A loop tryptophan, lying just beyond a short run of proline and isoleucine side chains, marks the binding site on this target, a bacterial zinc finger Ogr/Delta-type domain-containing protein. The binder is a 68-residue miniprotein. All structures and outcomes described here come from calculation, and none from experiment.

Target sequence: MTKEESANCPHCGEQMLKWQPPPQNTWSEPFQYVCFNDDCSYYVEGWDYMEKTRKSKTSYRCRLNPRNNICDPIPVWTKHDLKDGIIE

Starting binder: GPLRFDEPNPEVKDKTPHEIIELAEKQGKKVVKYARAAPDGDHAVAVLTIYNKDGTIWARAILEPPPQ

Here is the predicted structure of the unmutated complex.
């Protein structure tokens, strides 16, 4: 049984995971979708983009808000960030 | 750079995020990283908050994602 087939990453096609924001969050939705594929082109290319444009050793992952299904970047410092919030 | 600090802190002036985290950890401070919605309600920012041992904020910075 697949969970939320509509939640595939638009950049790499892999299934995105439901992600619960931390308590400091101001989004009204109970969760967001986040692409945690370390090989996702959005994430991989983001490292070079942030270094070139902002001199920042960071990247971002695709985050979809279920309200509108729009992909927006969510910043990360490492591939391990955000994983505390993954929901089954 | 993409980091914005809430208040001047001479110990973090001209340092990269990695240098700031290393300095804080060496001094036994607590480093907390998380993401949240910006005040506009939609775009995400990452927040770096570093606490002194007594629980007060030593440094707090916000990382904006790239523009659309």
């Amino acid at each position: 049984m697949t969970k939320e087939e509509s939640a595939n990453c638009p950049h790499c096609g892999e299934q995105m995971l439901k992600w619960q924001p931390p308590p400091q969050n101001t989004w009204s939705e109970p969760f967001q979708y986040v692409c945690f594929n370390d090989d996702c082109s959005y994430y991989v290319e983001g490292w070079d983009y942030m270094e070139k444009t902002r001199k920042s050793k960071t990247s971002y992952r695709c985050r979809l808000n279920p309200r509108n299904n729009i992909c927006d970047p969510i910043p990360v410092w490492t591939k391990h960030d955000l994983k505390d919030g993954i929901i089954e | 750079g993409p980091l914005r600090f809430d208040e001047p802190n001479p110990e973090v002036k001209d340092k990269t995020p990695h240098e700031i985290i290393e300095l804080a950890e060496k001094q036994g401070k607590k480093v907390v990283k998380y993401a949240r919605a910006a005040p506009d309600g939609d775009h995400a920012v990452a927040v770096l908050t570093i606490y002194n041992k007594d629980g007060t904020i030593w440094a707090r910075a916000i990382l904006e994602p790239p523009p659309q």

In the starting model, binder strand residues Lys33, Ala46, Leu48 and Leu63 gather around that tryptophan, target Trp77. Binder Ala37 and Ala44 meet a second one, target Trp27, while Pro65 and Pro66 in the binder's tail lie against target Pro73. This design is the first baseline, and a mutant replaces the baseline only when the calculation favors it.

A37V is predicted to be harmful. Binder Ala37, on the second strand, rests against target Thr26 and Trp27 and hydrogen-bonds to Thr26 through its backbone. The valine mutant has no reliable bound model, but a branched side chain may hinder so close an approach of the main chain.

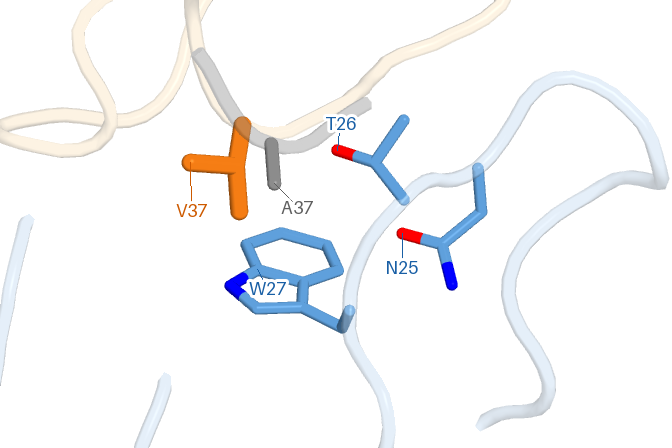
A37V laid onto the baseline pose, with the old side chain in gray, the new one in orange, and target Asn25, Thr26 and Trp27 in blue. Each close-up shows one of several predicted models, with close polar atoms joined by dashes; the text counts only contacts that most of the models share.

The calculation disfavors V47K. Binder Val47, on the third strand, only grazes target Trp77, and the mutant cannot be placed with confidence. The contacts do not explain the loss, although exchanging a good strand-forming residue for lysine could unsettle the binder's own fold.

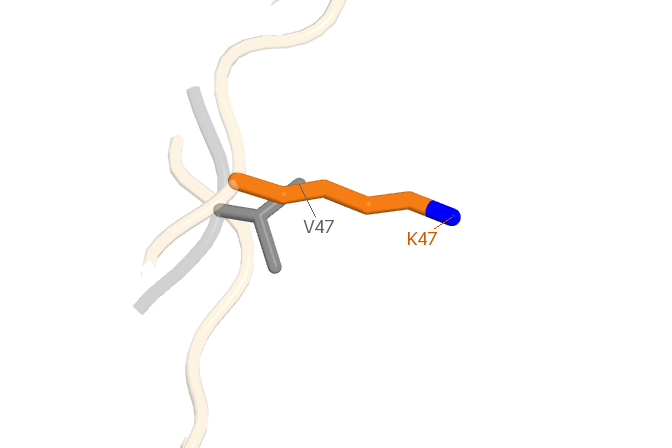
V47K, with no target residue near enough to be drawn.

A46I+Q68K is predicted to be harmful. Binder Ala46 sets its methyl group against target Pro75 and Trp77, and the binder's terminal Gln68 hydrogen-bonds to target Asp72. Isoleucine may crowd the two rings, or lysine may fail to replace that bond. With no dependable pose, these possibilities cannot be separated.

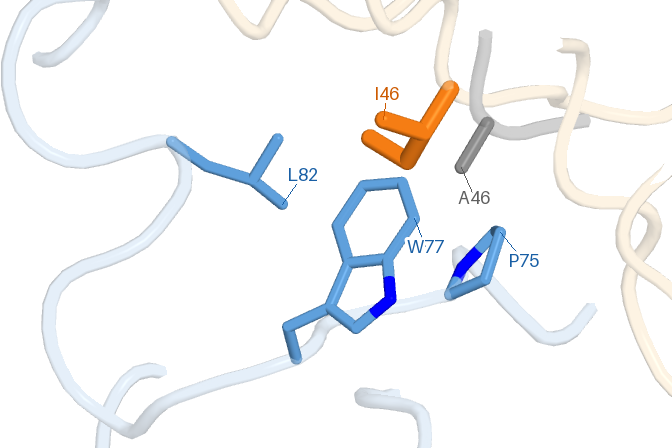
A46I beside target Pro75, Trp77 and Leu82.

A37Y+D42N is disfavored, and its binding mode is uncertain. Both binder positions adjoin target Trp27: Ala37 lies against it, and the loop residue Asp42 bonds to it and to target Arg63 through its backbone. Asparagine could in principle keep those bonds, which makes the bulky tyrosine the likelier cause, though this is unproven.

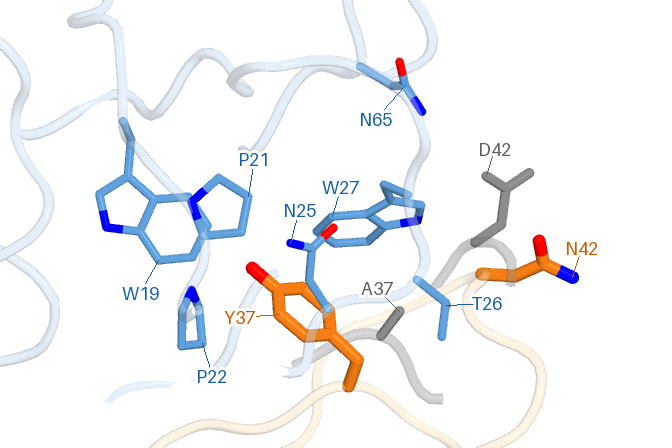
A37Y+D42N among target residues including Trp19, Pro22, Thr26 and Trp27.

For R36N+L63F, the prediction is a harmful effect. Binder Arg36 only brushes target Gln24, Asn25 and Trp27, whereas Leu63, on the binder's fourth strand, nestles against target Thr58, Pro75 and Trp77. A rigid phenyl ring might fit poorly there, and asparagine might weaken the second strand, but no trustworthy complex emerges to support either idea.

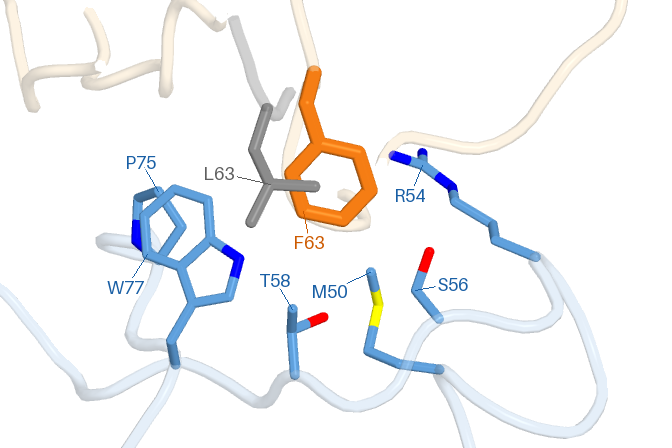
L63F with target Met50, Arg54, Ser56, Thr58, Pro75 and Trp77.

Y34W+P65E is strongly disfavored by the calculation. Binder Tyr34 touches target Pro22 and Gln24, while binder Pro65 lies on target Pro73 and Pro75 and makes a backbone hydrogen bond to target Arg54. The mutant's placement is unresolved. Glutamate would bring charge to a nonpolar patch and loosen the tail, and the larger ring at position 34 may add to the cost.

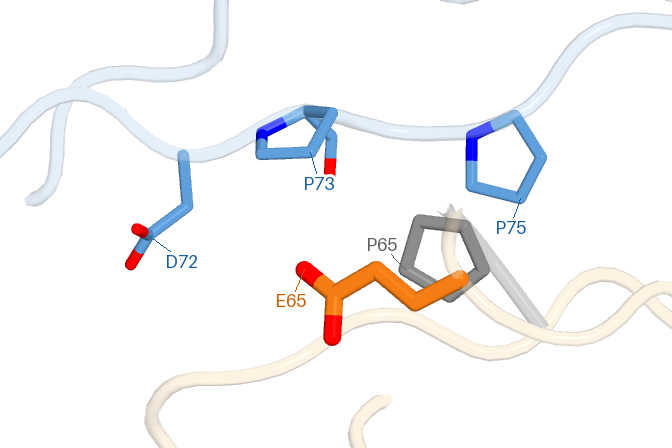
P65E near target Asp72, Pro73 and Pro75.

A37H is predicted to be harmful. The close fit of binder Ala37 against target Thr26 and Trp27 gives way to a complex too uncertain to interpret. Histidine and valine differ in shape and polarity, yet each is disfavored alone, suggesting that this position has little room for more than a methyl group.

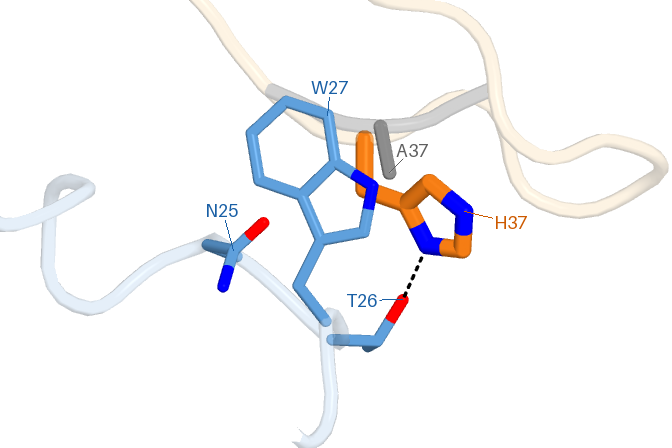
A37H next to target Asn25, Thr26 and Trp27.

The calculation disfavors P65Y and finds no convincing pose for it. Here the loss of binder Pro65 is tested alone. Its compact ring and restricted backbone probably suit the surface of target Pro73 and Pro75, and may hold the bond to target Arg54 in a way that neither tyrosine nor glutamate can.

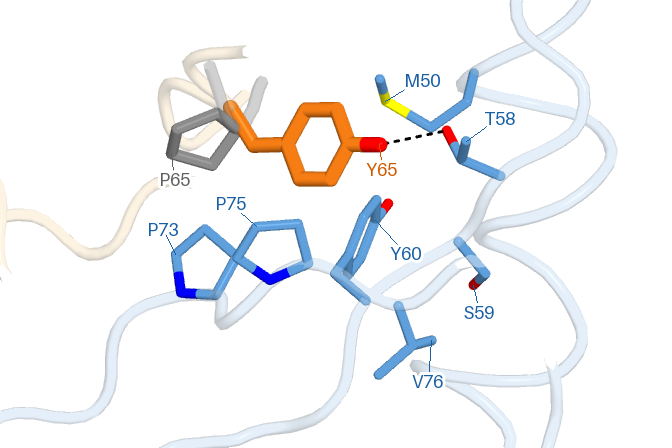
P65Y with target residues including Met50, Tyr60, Pro73 and Pro75.

L63N is predicted to be harmless but brings no gain, so the baseline stands. Asparagine only skims target Thr58, Pro75 and Trp77, where leucine sits firmly. Elsewhere, binder Ala37 gains a backbone hydrogen bond to target Asn25, and binder Pro2 leaves target Ser56. Either these changes offset each other or leucine's packing contributes little.

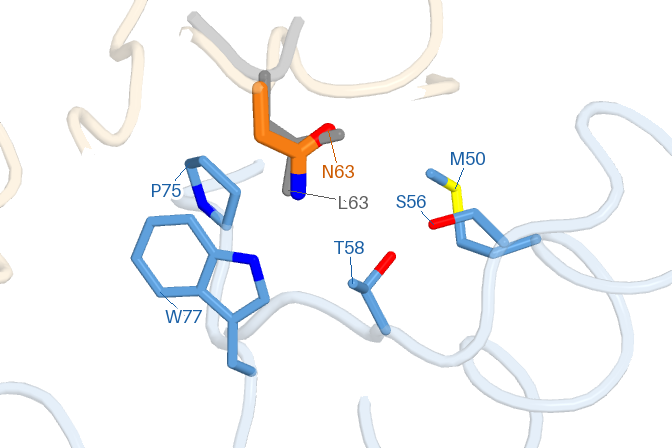
L63N facing target Met50, Ser56, Thr58, Pro75 and Trp77.

D42V is neither favored nor disfavored, and it is not kept. Binder Val42 retains the backbone hydrogen bond to target Arg63 and loses the one to target Trp27. The aspartate's charge thus appears dispensable, as is reasonable for a residue that engages the target through its main chain.

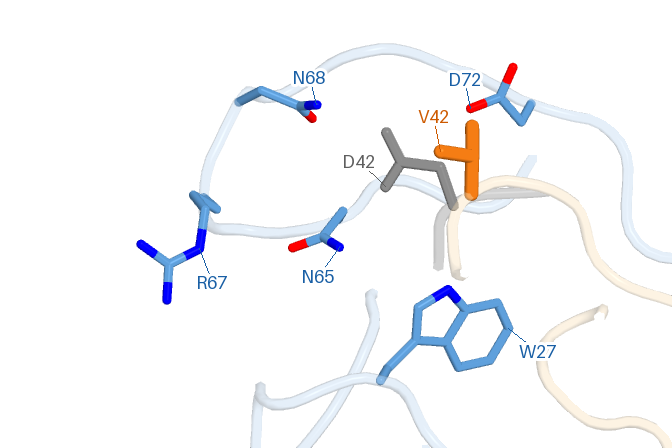
D42V with target Trp27, Asn65, Arg67, Asn68 and Asp72.

R36W+P66I is predicted to be harmful, and the bound arrangement becomes unclear. Binder Arg36 is peripheral, but binder Pro66 occupies a largely nonpolar niche formed by target Tyr49, Met50, Tyr60 and Pro73. Proline rings pair well with aromatic faces, so losing this one is a plausible cause, although the added tryptophan cannot be excluded.

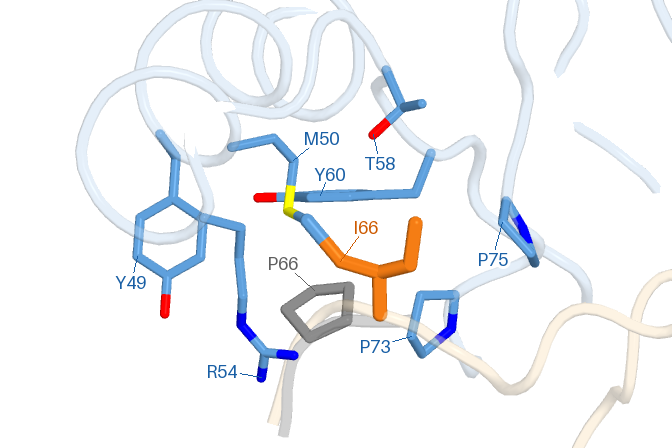
P66I among target residues including Tyr49, Met50, Tyr60 and Pro73.

P2R+L63M comes out as harmless in the calculation, leaving the baseline unchanged. Binder Met63 keeps leucine's contacts with target Thr58, Pro75 and Trp77. Binder Arg2 still touches target Arg54, now placing like charges together, and loses target Ser56. New hydrogen bonds, from binder His18 to the backbone of target Lys57 and from the backbone of binder Ala37 to target Asn25, may compensate.

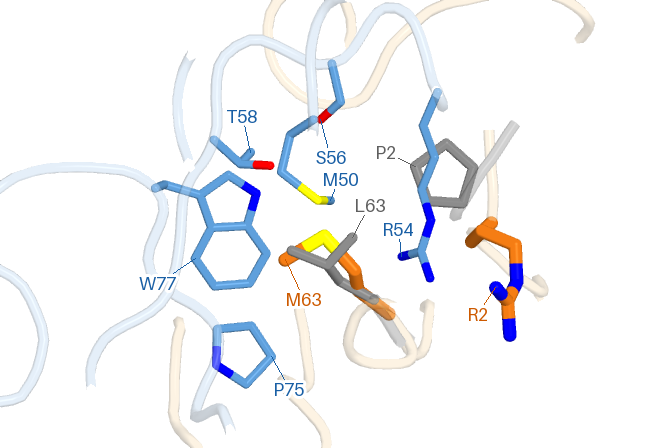
P2R+L63M with target residues including Arg54, Ser56, Thr58 and Trp77.

A37Y+D42R is disfavored and yields no credible complex. Tyrosine again replaces the small binder residue next to target Thr26 and Trp27, while arginine adds positive charge to a loop that bonds to target Arg63. Either could contribute, and the result agrees with the apparent shortage of space at position 37.

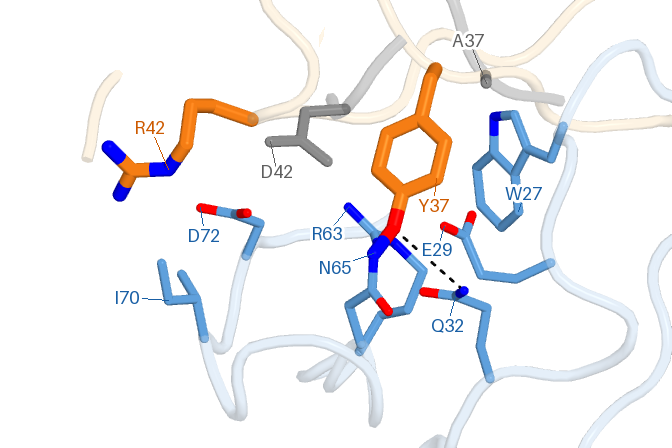
A37Y+D42R with target residues including Trp27, Glu29, Arg63 and Asp72.

R4H+H18N is predicted to be helpful and becomes the baseline. In the binder's helix, His18 simply leans on target Lys57. Asn18 instead hydrogen-bonds to target Glu51 and to the backbone of target Lys55 and Lys57, and its own main chain pairs with that of Lys55. Neighboring binder Thr16 and Pro17 settle onto target Lys55 and Ser56, respectively.

A short amide that both donates and accepts hydrogen bonds seems well matched to this target loop. Binder position 4 has no lasting target contact before or after, so Asn18 is the more plausible source of the gain, but it is not tested alone. Some contacts are given up, including the salt bridge from binder Lys33 to target Asp81 and the packing of binder Tyr34 against target Pro22.

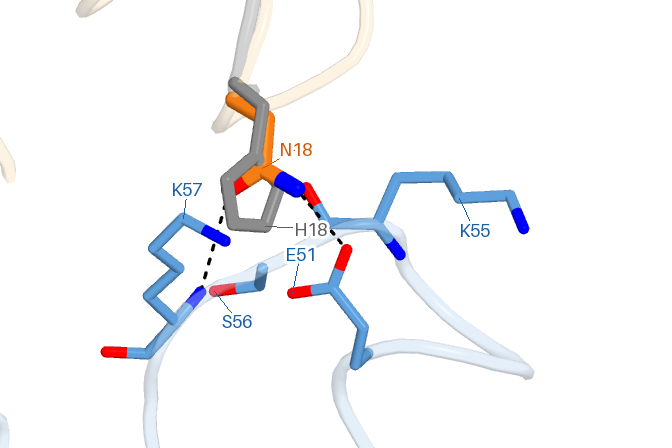
H18N, with the old binder laid onto the new pose, beside target Glu51, Lys55, Ser56 and Lys57.

L63I is strongly favored by the calculation and is carried forward. In the baseline containing Asn18, binder Leu63 lies against target Met50, whereas isoleucine engages target Arg54 and Trp77. Binder Pro65 also regains its backbone bond to Arg54 and binder Pro17 meets target Lys55, although binder Asp42 now approaches the like-charged target Asp72. Since asparagine and methionine bring no net change at position 63 in the earlier background, the benefit probably reflects shape more than hydrophobicity. Branching next to the backbone may steady the strand and present the side chain better.

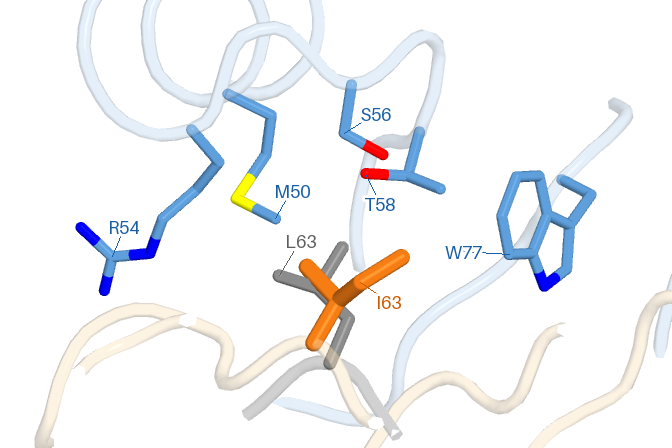
L63I amid target Met50, Arg54, Ser56, Thr58 and Trp77.

A44E+V45A is predicted to be very harmful, with no well-defined bound pose. On the third strand, binder Ala44 faces target Trp27 and Ile74, while binder Val45 has only a glancing contact with target Pro75. Burying a carboxylate among nonpolar groups would be costly, and trimming the valine could also destabilize the strand.

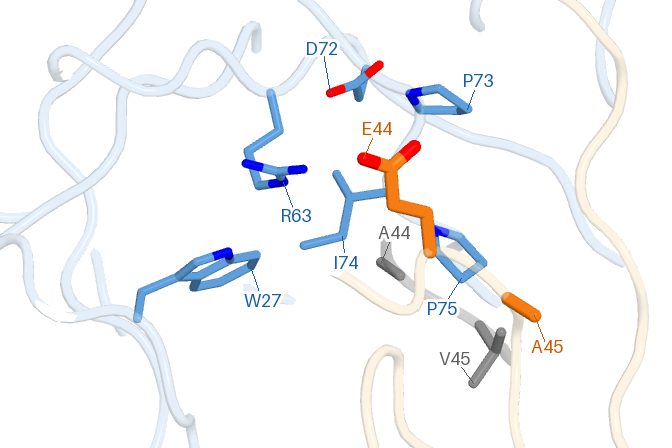
A44E+V45A with target residues including Trp27, Arg63, Ile74 and Pro75.

The calculation strongly disfavors K33E+P66D. Binder Glu33 stays against target Trp77 and adds a hydrogen bond to it. Binder Asp66 exchanges proline's packing on target Tyr49 and Tyr60 for a backbone bond to Tyr49, and neighboring Pro67 takes up contact with target Tyr42 and Tyr49. Backbone bonds from binder Tyr34 to target Trp77 and from binder Ala37 to target Asn25 disappear. The new contacts apparently cannot repay these losses, though the blame cannot be assigned to one mutation.

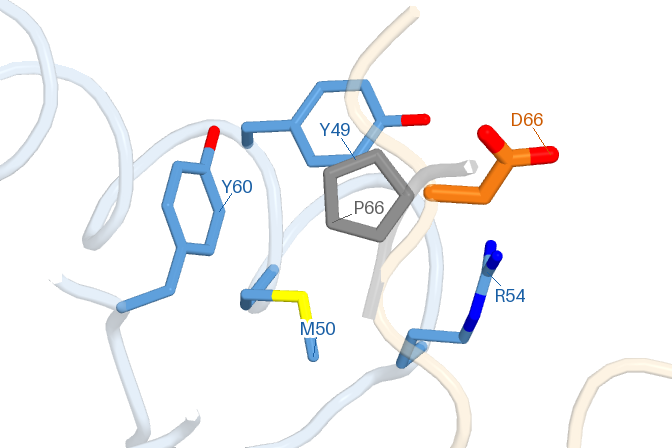
P66D beside target Tyr49, Met50, Arg54 and Tyr60.

H43L is predicted to be harmful. Whether histidine or leucine, this binder loop residue scarcely reaches target Trp27 and Arg63. The only contact lost is elsewhere, between binder Pro17 and target Lys55, so the local contacts offer no clear explanation.

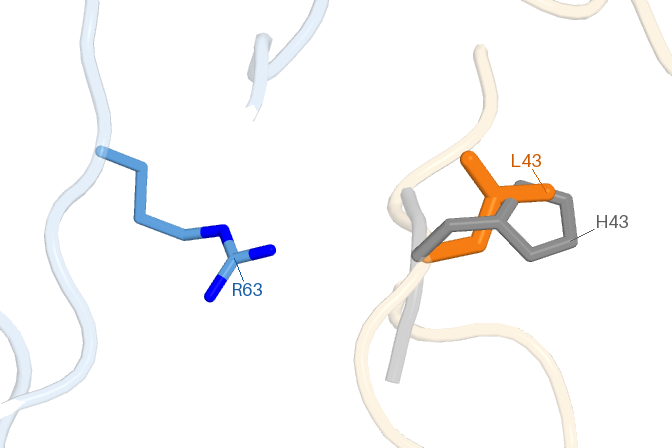
H43L near target Arg63.

D42I+A44W is favored by the calculation, and both mutations join the baseline. Where binder Ala44 reaches only target Trp27 and Ile74, Trp44 extends to Trp19, Pro21, Pro22 and Pro75 as well. Binder Ile42 keeps the backbone bond to target Arg63, loses the one to Trp27 and removes the charge near target Asp72. Binder Ile63 gains contact with target Ser56, while binder Ala37 parts from target Asn25 and Trp27.

The indole appears to fill a hydrophobic hollow that alanine leaves mostly empty, which would also account for the poor result with glutamate. Relief of charge repulsion may contribute too, since the neutral D42V result comes from a baseline without that close approach to Asp72.

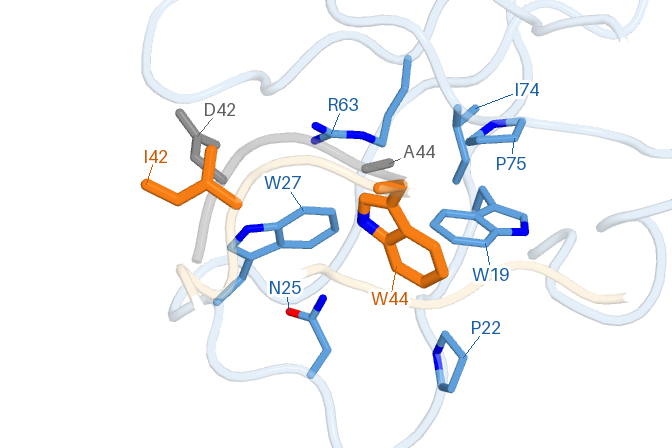
D42I+A44W with target residues including Trp19, Pro22, Trp27, Arg63, Ile74 and Pro75.

The best design overall carries R4H+H18N+D42I+A44W+L63I. It is strongly favored over the starting binder, and its interface is predicted with confidence.

Final binder: GPLHFDEPNPEVKDKTPNEIIELAEKQGKKVVKYARAAPDGIHWVAVLTIYNKDGTIWARAIIEPPPQ

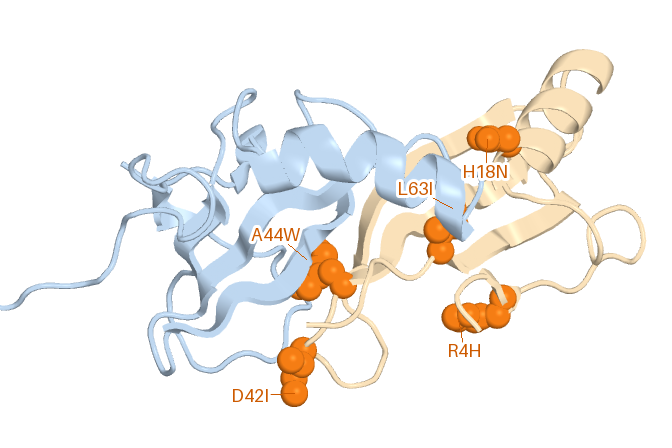
The whole final complex, with the target in pale blue, the binder in pale orange and the side chains that differ from the start as orange spheres.

The predictions favor a binder that covers this target's aromatic and proline-rich surface with well-fitted nonpolar groups. Around target Pro75 and Trp77, that means alanines at binder positions 35 and 46, supported by Ile21, Lys33 and Leu48. Isoleucine at binder position 63, spanning target Arg54 and Trp77, is the one gain traced to a single mutation. Paired mutations also point to a large aromatic residue at position 44, for the hollow lined by target Trp19, Trp27 and Ile74, and to a short amide at position 18, for target Glu51 and the backbone of Lys55 and Lys57. Prolines are preferred at binder positions 65 and 66, against the target's prolines and tyrosines, respectively. Binder position 42 works through its backbone and accepts an uncharged, branched side chain.

The calculation argues against enlarging binder Ala37 or replacing Pro65, and against lysine at 47 or leucine at 43. Its largest penalties all fall on double mutants that put an acidic residue on a nonpolar patch, at binder position 44, 65 or 66. Added bulk appears welcome only where the target has room for it: binder Ala37 and Ala44 both start against target Trp27, yet only position 44 accommodates a larger side chain in these models.